The target was the plasmid stabilization protein from Coriobacteriales.

Target sequence: MAYAVELTEYAESFLLDNVTSERVLERIERSVEMLAEYPEAGPSYNPDYAAARPPFPCRYLPLSDTPFTLYYLTDDEAQLVTVFDIEWTAGDPRARFTFV

Starting nanobody, numbered sequentially along the chain: QVQLVESGGSLVQPGGSLRLSCAASGRVNPIRIMGWFRQAPGKEREFVAAINLKDGSTNYADSAKGRFTLSRDNTKNTVYLQMNSLKPDDTAVYYCAARLFGSRTRLVESYSYWGQGTQVTVSS

Predicted starting complex, target first:
């Protein structure tokens, strides 16, 4: 029971702006395709304070052998995984919310 | 950062053939899917065909099957839409579109990059 997978414009822009290696791009692509079969593979993220980022519950998937983490939502009714953000994995979560 | 330029639109008689080209430039390496959409006057933009640039697989709207063939030249970052047995109902502006990877290749809203369009007119 495979879900459809899509990226938001923001996630696409991140890939275009930050991923220059074809190997890393293919790794990200395979990981997003894996989410089609295993949409719950990534751990849940639940914000616990008002300035949390993202400010809503979602799932995330750190990608081994890359510096990136995928953030995504699942919609069981639509059978859809939406990757809405990609970010650098290395970072203090508190620093992400206090720097511009 | 991805630019798409269509060419090949023309006036042709019913039953004729026409070949459209779409050349992609800029940051093209992440692009995985390219497609053609069309818009007739007073109608919404509709799907015509899409091709997966990695494996060459194609997907056609029912109105295009058997008459249109989408192909690629990855060395030139270009896709071609060969249109045969043209009918007046094929008259429209044809738009090239591109996106990164994803599952929903028939939906207008799934494509982030668009050309300016090329006019195809089929009339006596």
């Amino acid at each position: 029971m495979a879900y459809a997978v899509e990226l938001t414009e923001y996630a696409e822009s991140f890939l275009l702006d930050n991923v220059t290696s074809e190997r890393v791009l293919e790794r990200i692509e395979r990981s997003v395709e894996m989410l089609a079969e295993y949409p719950e593979a990534g751990p849940s993220y639940n914000p616990d304070y008002a300035a949390a980022r993202p400010p809503f519950p979602c799932r995330y998937l750190p990608l081994s052998d890359t510096p990136f983490t995928l953030y995504y939502l699942t919609d069981d009714e639509a059978q859809l995984v939406t990757v809405f953000d990609i970010e650098w994995t290395a970072g203090d979560p508190r620093a992400r919310f206090t720097f511009v | 950062q991805v630019q798409l330029v269509e060419s090949g639109g023309s006036l042709v008689q019913p039953g004729g053939s026409l070949r459209l080209s779409c050349a992609a430039s800029g940051r093209v390496n992440p692009i995985r899917i390219m497609g053609w959409f069309r818009q007739a006057p007073g109608k919404e933009r509709e799907f015509v065909a899409a091709i997966n640039l990695k494996d060459g697989s194609t997907n056609y709207a029912d109105s295009a099957k058997g008459r249109f063939t989408l192909s690629r030249d990855n060395t030139k970052n270009t896709v071609y839409l060969q249109m045969n047995s043209l009918k007046p109902d094929d008259t429209a502006v044809y738009y090239c579109a591109a996106r990164l990877f994803g599952s929903r290749t028939r939906l207008v809203e799934s494509y982030s990059y668009w050309g300016q369009g090329t006019q195809v007119t089929v009339s006596s």

All structures and effects on binding were predicted computationally, and none was measured.

## Candidate 1: position 101

Aspartate in place of the nanobody's Phe101, in CDR3, was predicted to impair binding severely. The ring had packed against the target's Leu7, Leu15, Ile28, Glu29 and Val32, and the variant could not be placed reliably. A short, charged side chain probably suited this largely hydrophobic patch poorly. The starting design remained the reference.

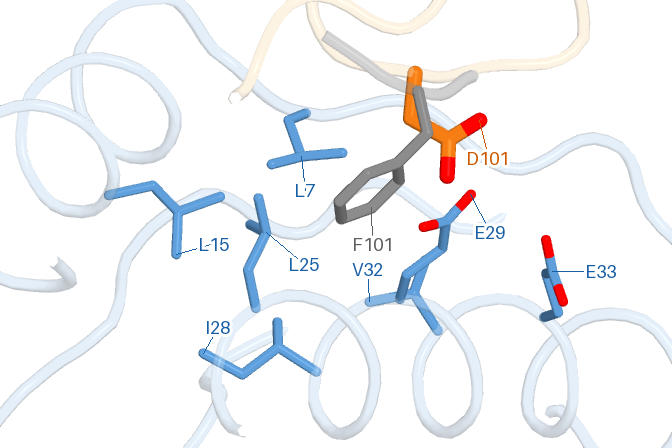
Aspartate in place of Phe101, overlaid on the starting pose near target Leu7, Leu15, Ile28 and Val32, with the old side chain gray, the new one orange and target residues blue. Throughout, dashed lines are the polar contacts of just the one model drawn; a bond that most other predictions lack is treated as absent in the text.

## Candidate 2: position 104

With tyrosine in place of Arg104 in CDR3, predicted binding was reduced. Arginine had lain against the target's Glu6 and Leu80, its backbone hydrogen-bonded to Glu6, whereas tyrosine made no lasting contact. The nanobody's Pro30 and Arg32 also lost contacts while its Asn29 and Lys54 gained some, suggesting a shifted pose. The swap was dropped.

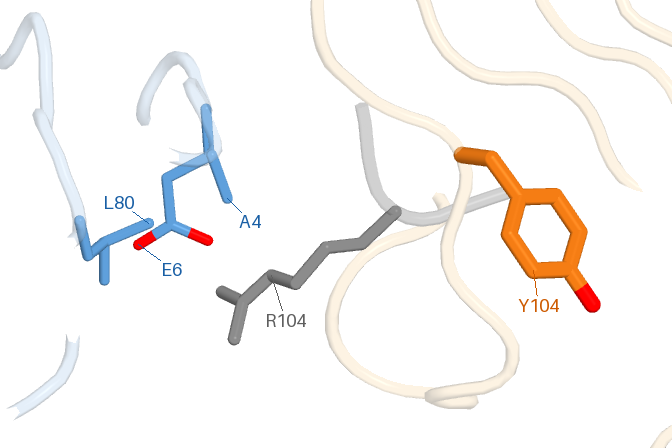
Tyrosine in place of Arg104, with target Ala4, Glu6 and Leu80.

## Candidate 3: position 32

Serine in place of Arg32 in CDR1 was predicted to bind worse. Arginine had formed salt bridges with the target's Glu22 and Glu29 and packed against Leu25. Serine, short and neutral, only grazed Glu29, so the lost reach and charge were the likely cause. The reference kept arginine.

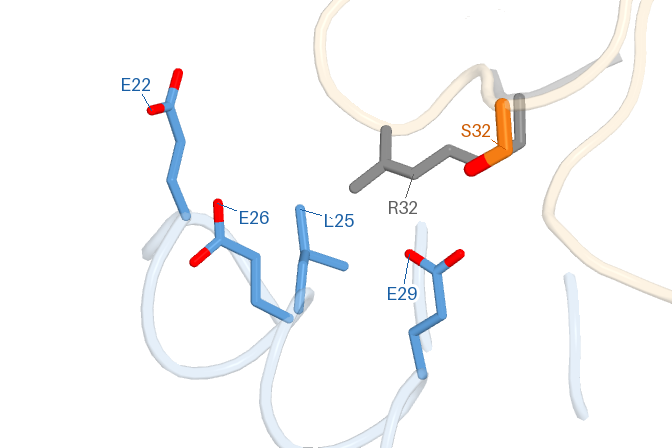
Serine in place of Arg32, with target Glu22, Leu25 and Glu29.

## Candidate 4: position 54

Arginine in place of Lys54 in CDR2 left predicted binding essentially unchanged. Lysine had paired with the target's Glu26 and Glu29. Arginine paired with Glu29 and Glu33 but also approached the target's like-charged Arg30. This acidic stretch seemed to accept either cation, and the reference stood.

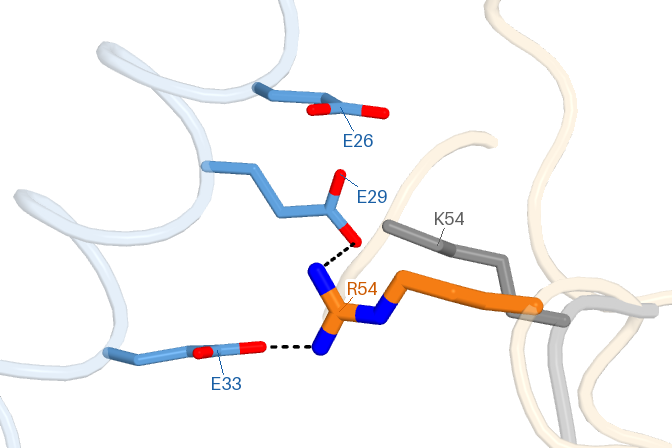
Arginine in place of Lys54, with target Glu26, Glu29 and Glu33.

## Candidate 5: position 102

Aspartate in place of Gly102 in CDR3 was predicted to impair binding. Glycine had only brushed the target's Val5 and Glu6, and aspartate found no stable partner. The neighbouring Ser103 lost its packing on target Ala4 and its backbone pairing with Val5, and the nanobody's Arg32 left target Leu25. Added bulk or a negative charge near Glu6 may have displaced the loop, and glycine was retained.

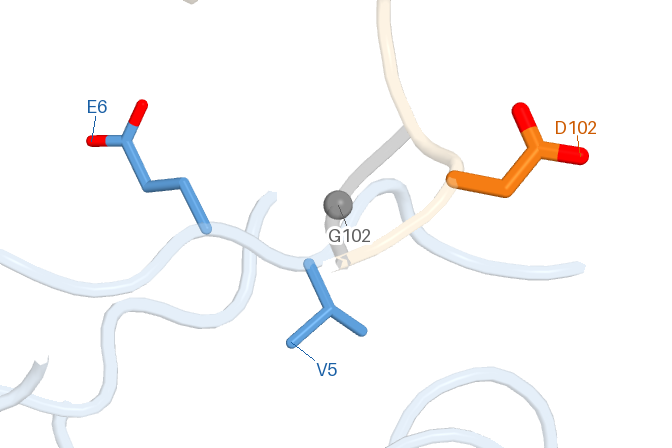
Aspartate in place of Gly102, with target Val5 and Glu6.

## Candidate 6: position 32

Leucine in place of the nanobody's Arg32 sharply reduced predicted binding. No dependable pose emerged. Leucine might in principle have packed on the target's Leu25, but it offered Glu22 and Glu29 neither a charge nor a side-chain hydrogen bond, which may explain why it fared worse than serine. The reference was unchanged.

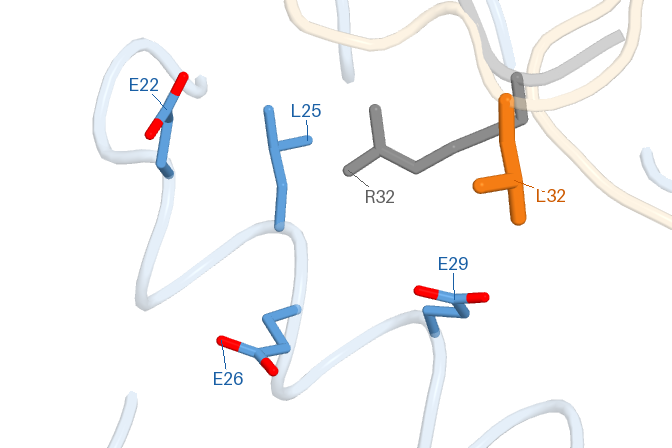
Leucine in place of Arg32, with target Glu22, Leu25 and Glu29.

## Candidate 7: position 32

The candidate with histidine in place of Arg32 was predicted to bind worse. A hydrogen bond to the target's Glu29 replaced the salt bridges and packing. The nanobody's Arg99 and Ser110 gained polar contacts with target Glu12 and Glu6, respectively, while its Phe101 lost Ile28. Mostly neutral histidine apparently could not substitute for a long cation, so arginine stayed.

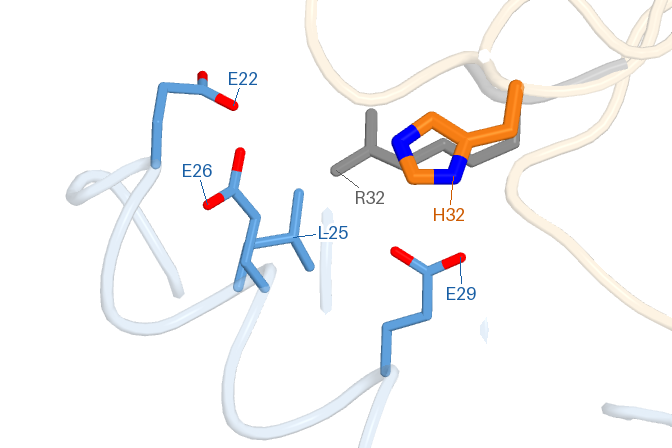
Histidine in place of Arg32, with target Glu22, Leu25 and Glu29.

## Candidate 8: position 100

Predicted binding was reduced by histidine in place of Leu100 in CDR3. Leucine had packed on the target's Glu12, Leu15 and Leu16. Histidine retained the first two and made a backbone hydrogen bond to Glu12, but the adjacent Phe101 lost target Leu15. The polar ring may have crowded its neighbour, and it was not adopted.

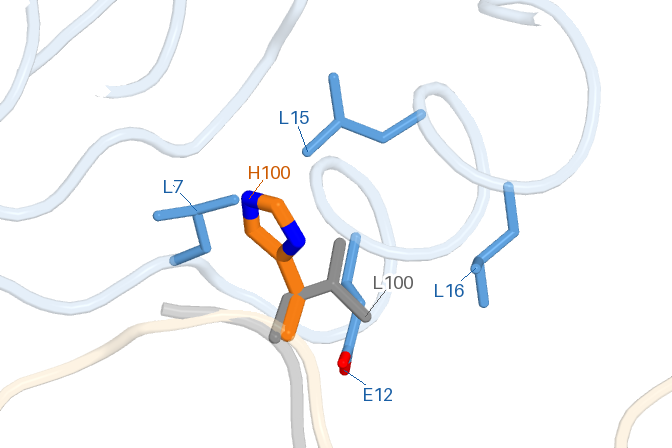
Histidine in place of Leu100, with target Glu12, Leu15 and Leu16.

## Candidate 9: position 100

Arginine in place of the nanobody's Leu100 was predicted to bind far worse. The model settled on no convincing arrangement. Although the target's Glu12 offered an opposite charge, a long, charged side chain was probably hard to accommodate beside Leu15 and Leu16. The reference was kept.

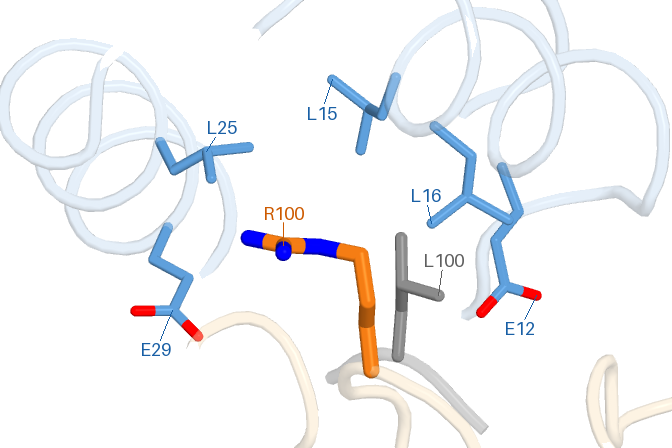
Arginine in place of Leu100, with target Glu12, Leu15 and Leu16.

## Candidate 10: position 101

With asparagine in place of the nanobody's Phe101, predicted binding fell steeply. As with aspartate, the pose was uncertain. Because asparagine is neutral, the shared problem was probably the exchange of a large nonpolar ring for a small polar group among the target's Leu7, Leu15, Ile28 and Val32. Phenylalanine remained.

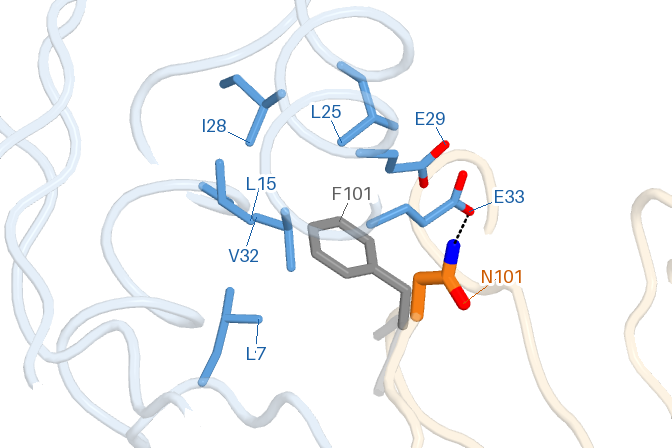
Asparagine in place of Phe101, with target Leu7, Leu15, Ile28 and Val32.

## Candidate 11: position 99

Lysine in place of Arg99 in CDR3 was predicted to improve binding. Both residues formed a salt bridge with the target's Glu6, and the nanobody's Phe101 lost its packing on target Ile28, so the contacts did not explain the gain. This candidate became the reference.

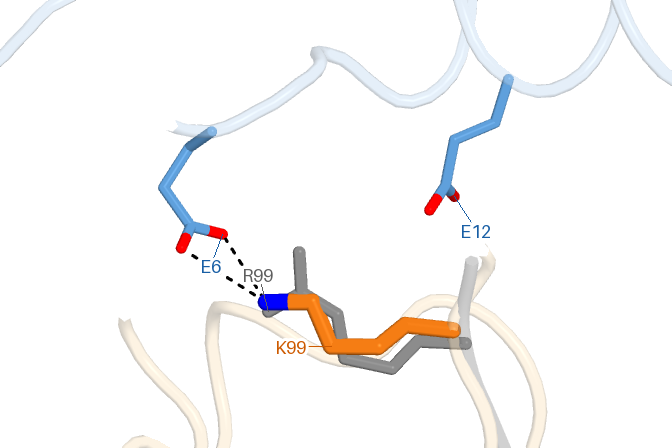
Lysine in place of Arg99, with target Glu6 and Glu12.

## Candidate 12: position 30

Histidine in place of Pro30 in CDR1 was predicted to bind worse than the Lys99 reference. It preserved proline's packing on the target's Leu16 and Leu25, added Leu15, and hydrogen-bonded to the backbone of Leu15 and Val19. These added contacts did not account for the decline, which may have reflected the loss of proline's restraint on the loop. The swap was discarded.

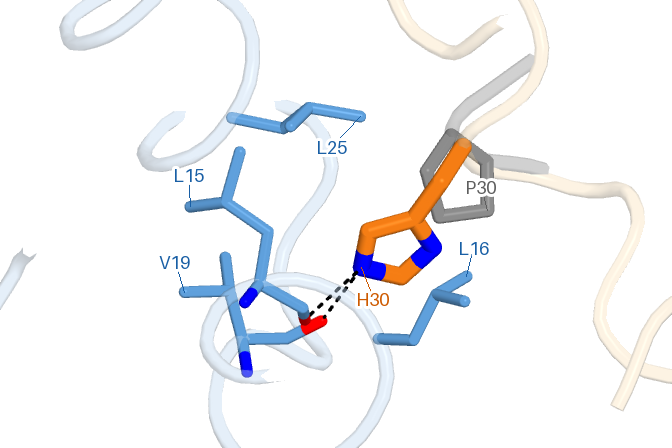
Histidine in place of Pro30, with target Leu15, Leu16, Val19 and Leu25.

## Candidate 13: position 100

Glutamate in place of the nanobody's Leu100 was predicted to impair binding greatly. In the reference, leucine packed on the target's Glu12, Leu15 and Leu16 and made a backbone hydrogen bond to Glu12, but the variant had no trustworthy pose. Repulsion from Glu12 may have contributed, although arginine's similar result suggested that either charge was unwelcome here. The reference stood.

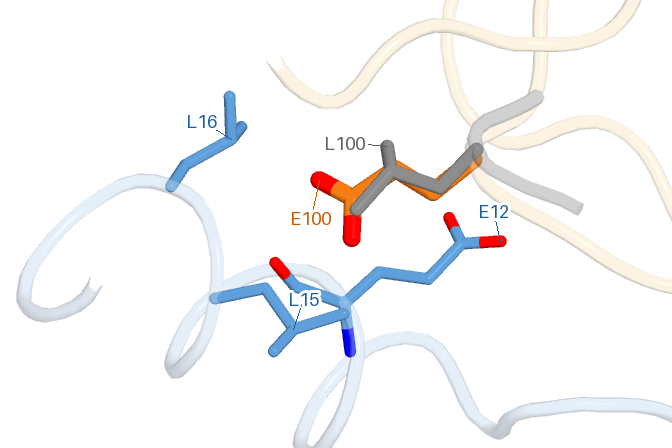
Glutamate in place of Leu100, with target Glu12, Leu15 and Leu16.

## Candidate 14: position 100

With alanine in place of the nanobody's Leu100, predicted binding was improved. Alanine kept the backbone hydrogen bond and packing with the target's Glu12 but gave up Leu15 and Leu16. Meanwhile, the nanobody's Pro30 reached target Leu15, Phe101 regained Ile28, and Tyr113 packed on Glu12. A small nonpolar side chain may have let these residues settle closer. This candidate, carrying Lys99 and Ala100, became the reference.

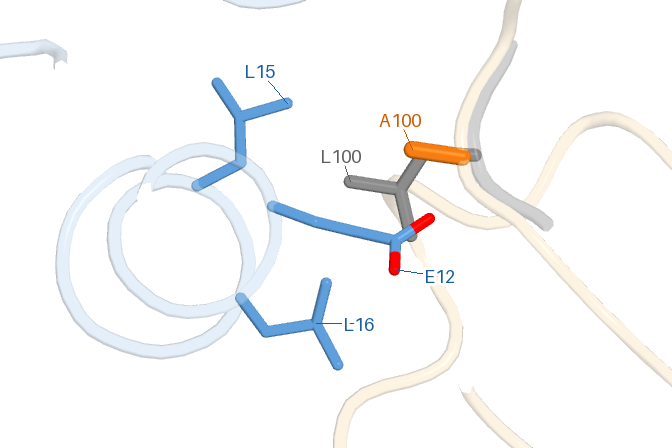
Alanine in place of Leu100, with target Glu12, Leu15 and Leu16.

## Candidate 15: position 30

Arginine in place of the nanobody's Pro30 reduced predicted binding markedly. Proline had rested on the target's Leu15, Leu16 and Leu25. Arginine lost Leu15, packed on Thr20, and hydrogen-bonded to the backbone of Val19 and Thr20. A flexible, charged residue was probably a poor substitute for a compact ring on these leucines, and proline was kept.

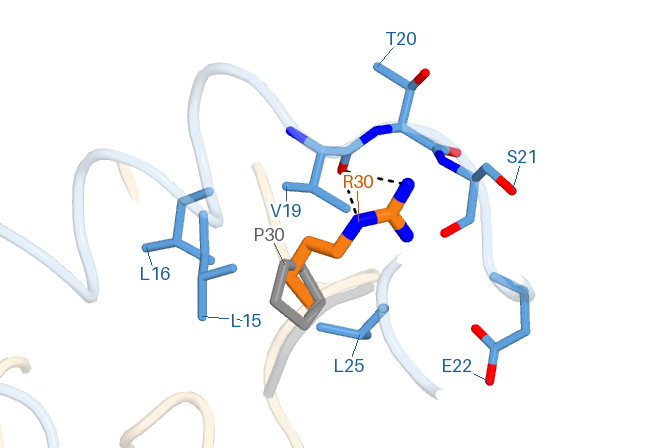
Arginine in place of Pro30, with target Leu15, Leu16, Val19, Thr20 and Leu25.

## Candidate 16: position 30

Isoleucine in place of the nanobody's Pro30 was predicted to impair binding. It packed on the target's Leu15 and Leu16 but missed Leu25, and the nanobody's Tyr113 lost Leu16. Hydrophobicity alone seemed insufficient, and the results at this position together pointed to proline's shape or rigidity. The reference was retained.

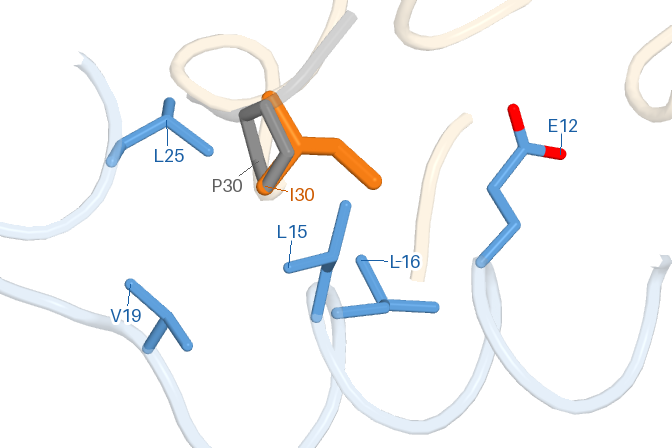
Isoleucine in place of Pro30, with target Leu15, Leu16 and Leu25.

## Final design

The best design was candidate 14, with lysine in place of Arg99 and alanine in place of Leu100. It was predicted to bind far better than the starting nanobody, and its modelled interface was of moderate confidence.

Final sequence: QVQLVESGGSLVQPGGSLRLSCAASGRVNPIRIMGWFRQAPGKEREFVAAINLKDGSTNYADSAKGRFTLSRDNTKNTVYLQMNSLKPDDTAVYYCAAKAFGSRTRLVESYSYWGQGTQVTVSS

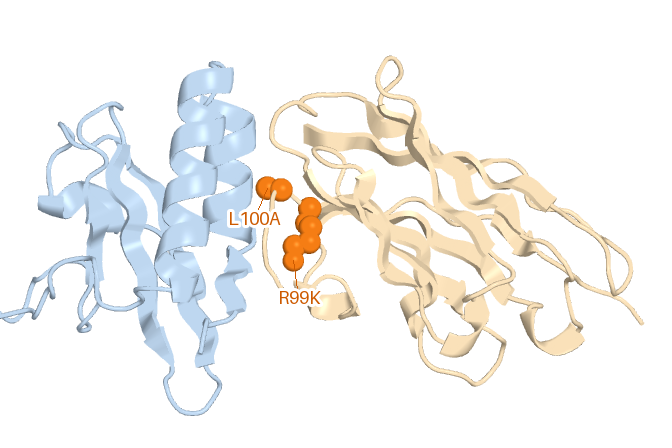
The final complex, with the target pale blue, the nanobody pale orange and the side chains that differ from the start as orange spheres.

The predictions favored two nonpolar anchors on the nanobody: Phe101 against the target's Leu7, Leu15, Ile28 and Val32, and Pro30 against Leu15, Leu16 and Leu25. Around these, they favored cations facing the target's glutamates: arginine at 32 for Glu22 and Glu29, lysine or arginine at 54 for Glu29, and lysine over arginine at 99 for Glu6. In CDR3, they preferred a small nonpolar residue at 100, glycine at 102 and arginine at 104, with Ser103 pairing with the backbone of target Val5.

They disfavored small polar residues at 101, charged or bulky polar residues at 100, aspartate at 102, tyrosine at 104, and every tested replacement for Pro30 or Arg32. Added contacts alone did not ensure better predicted binding.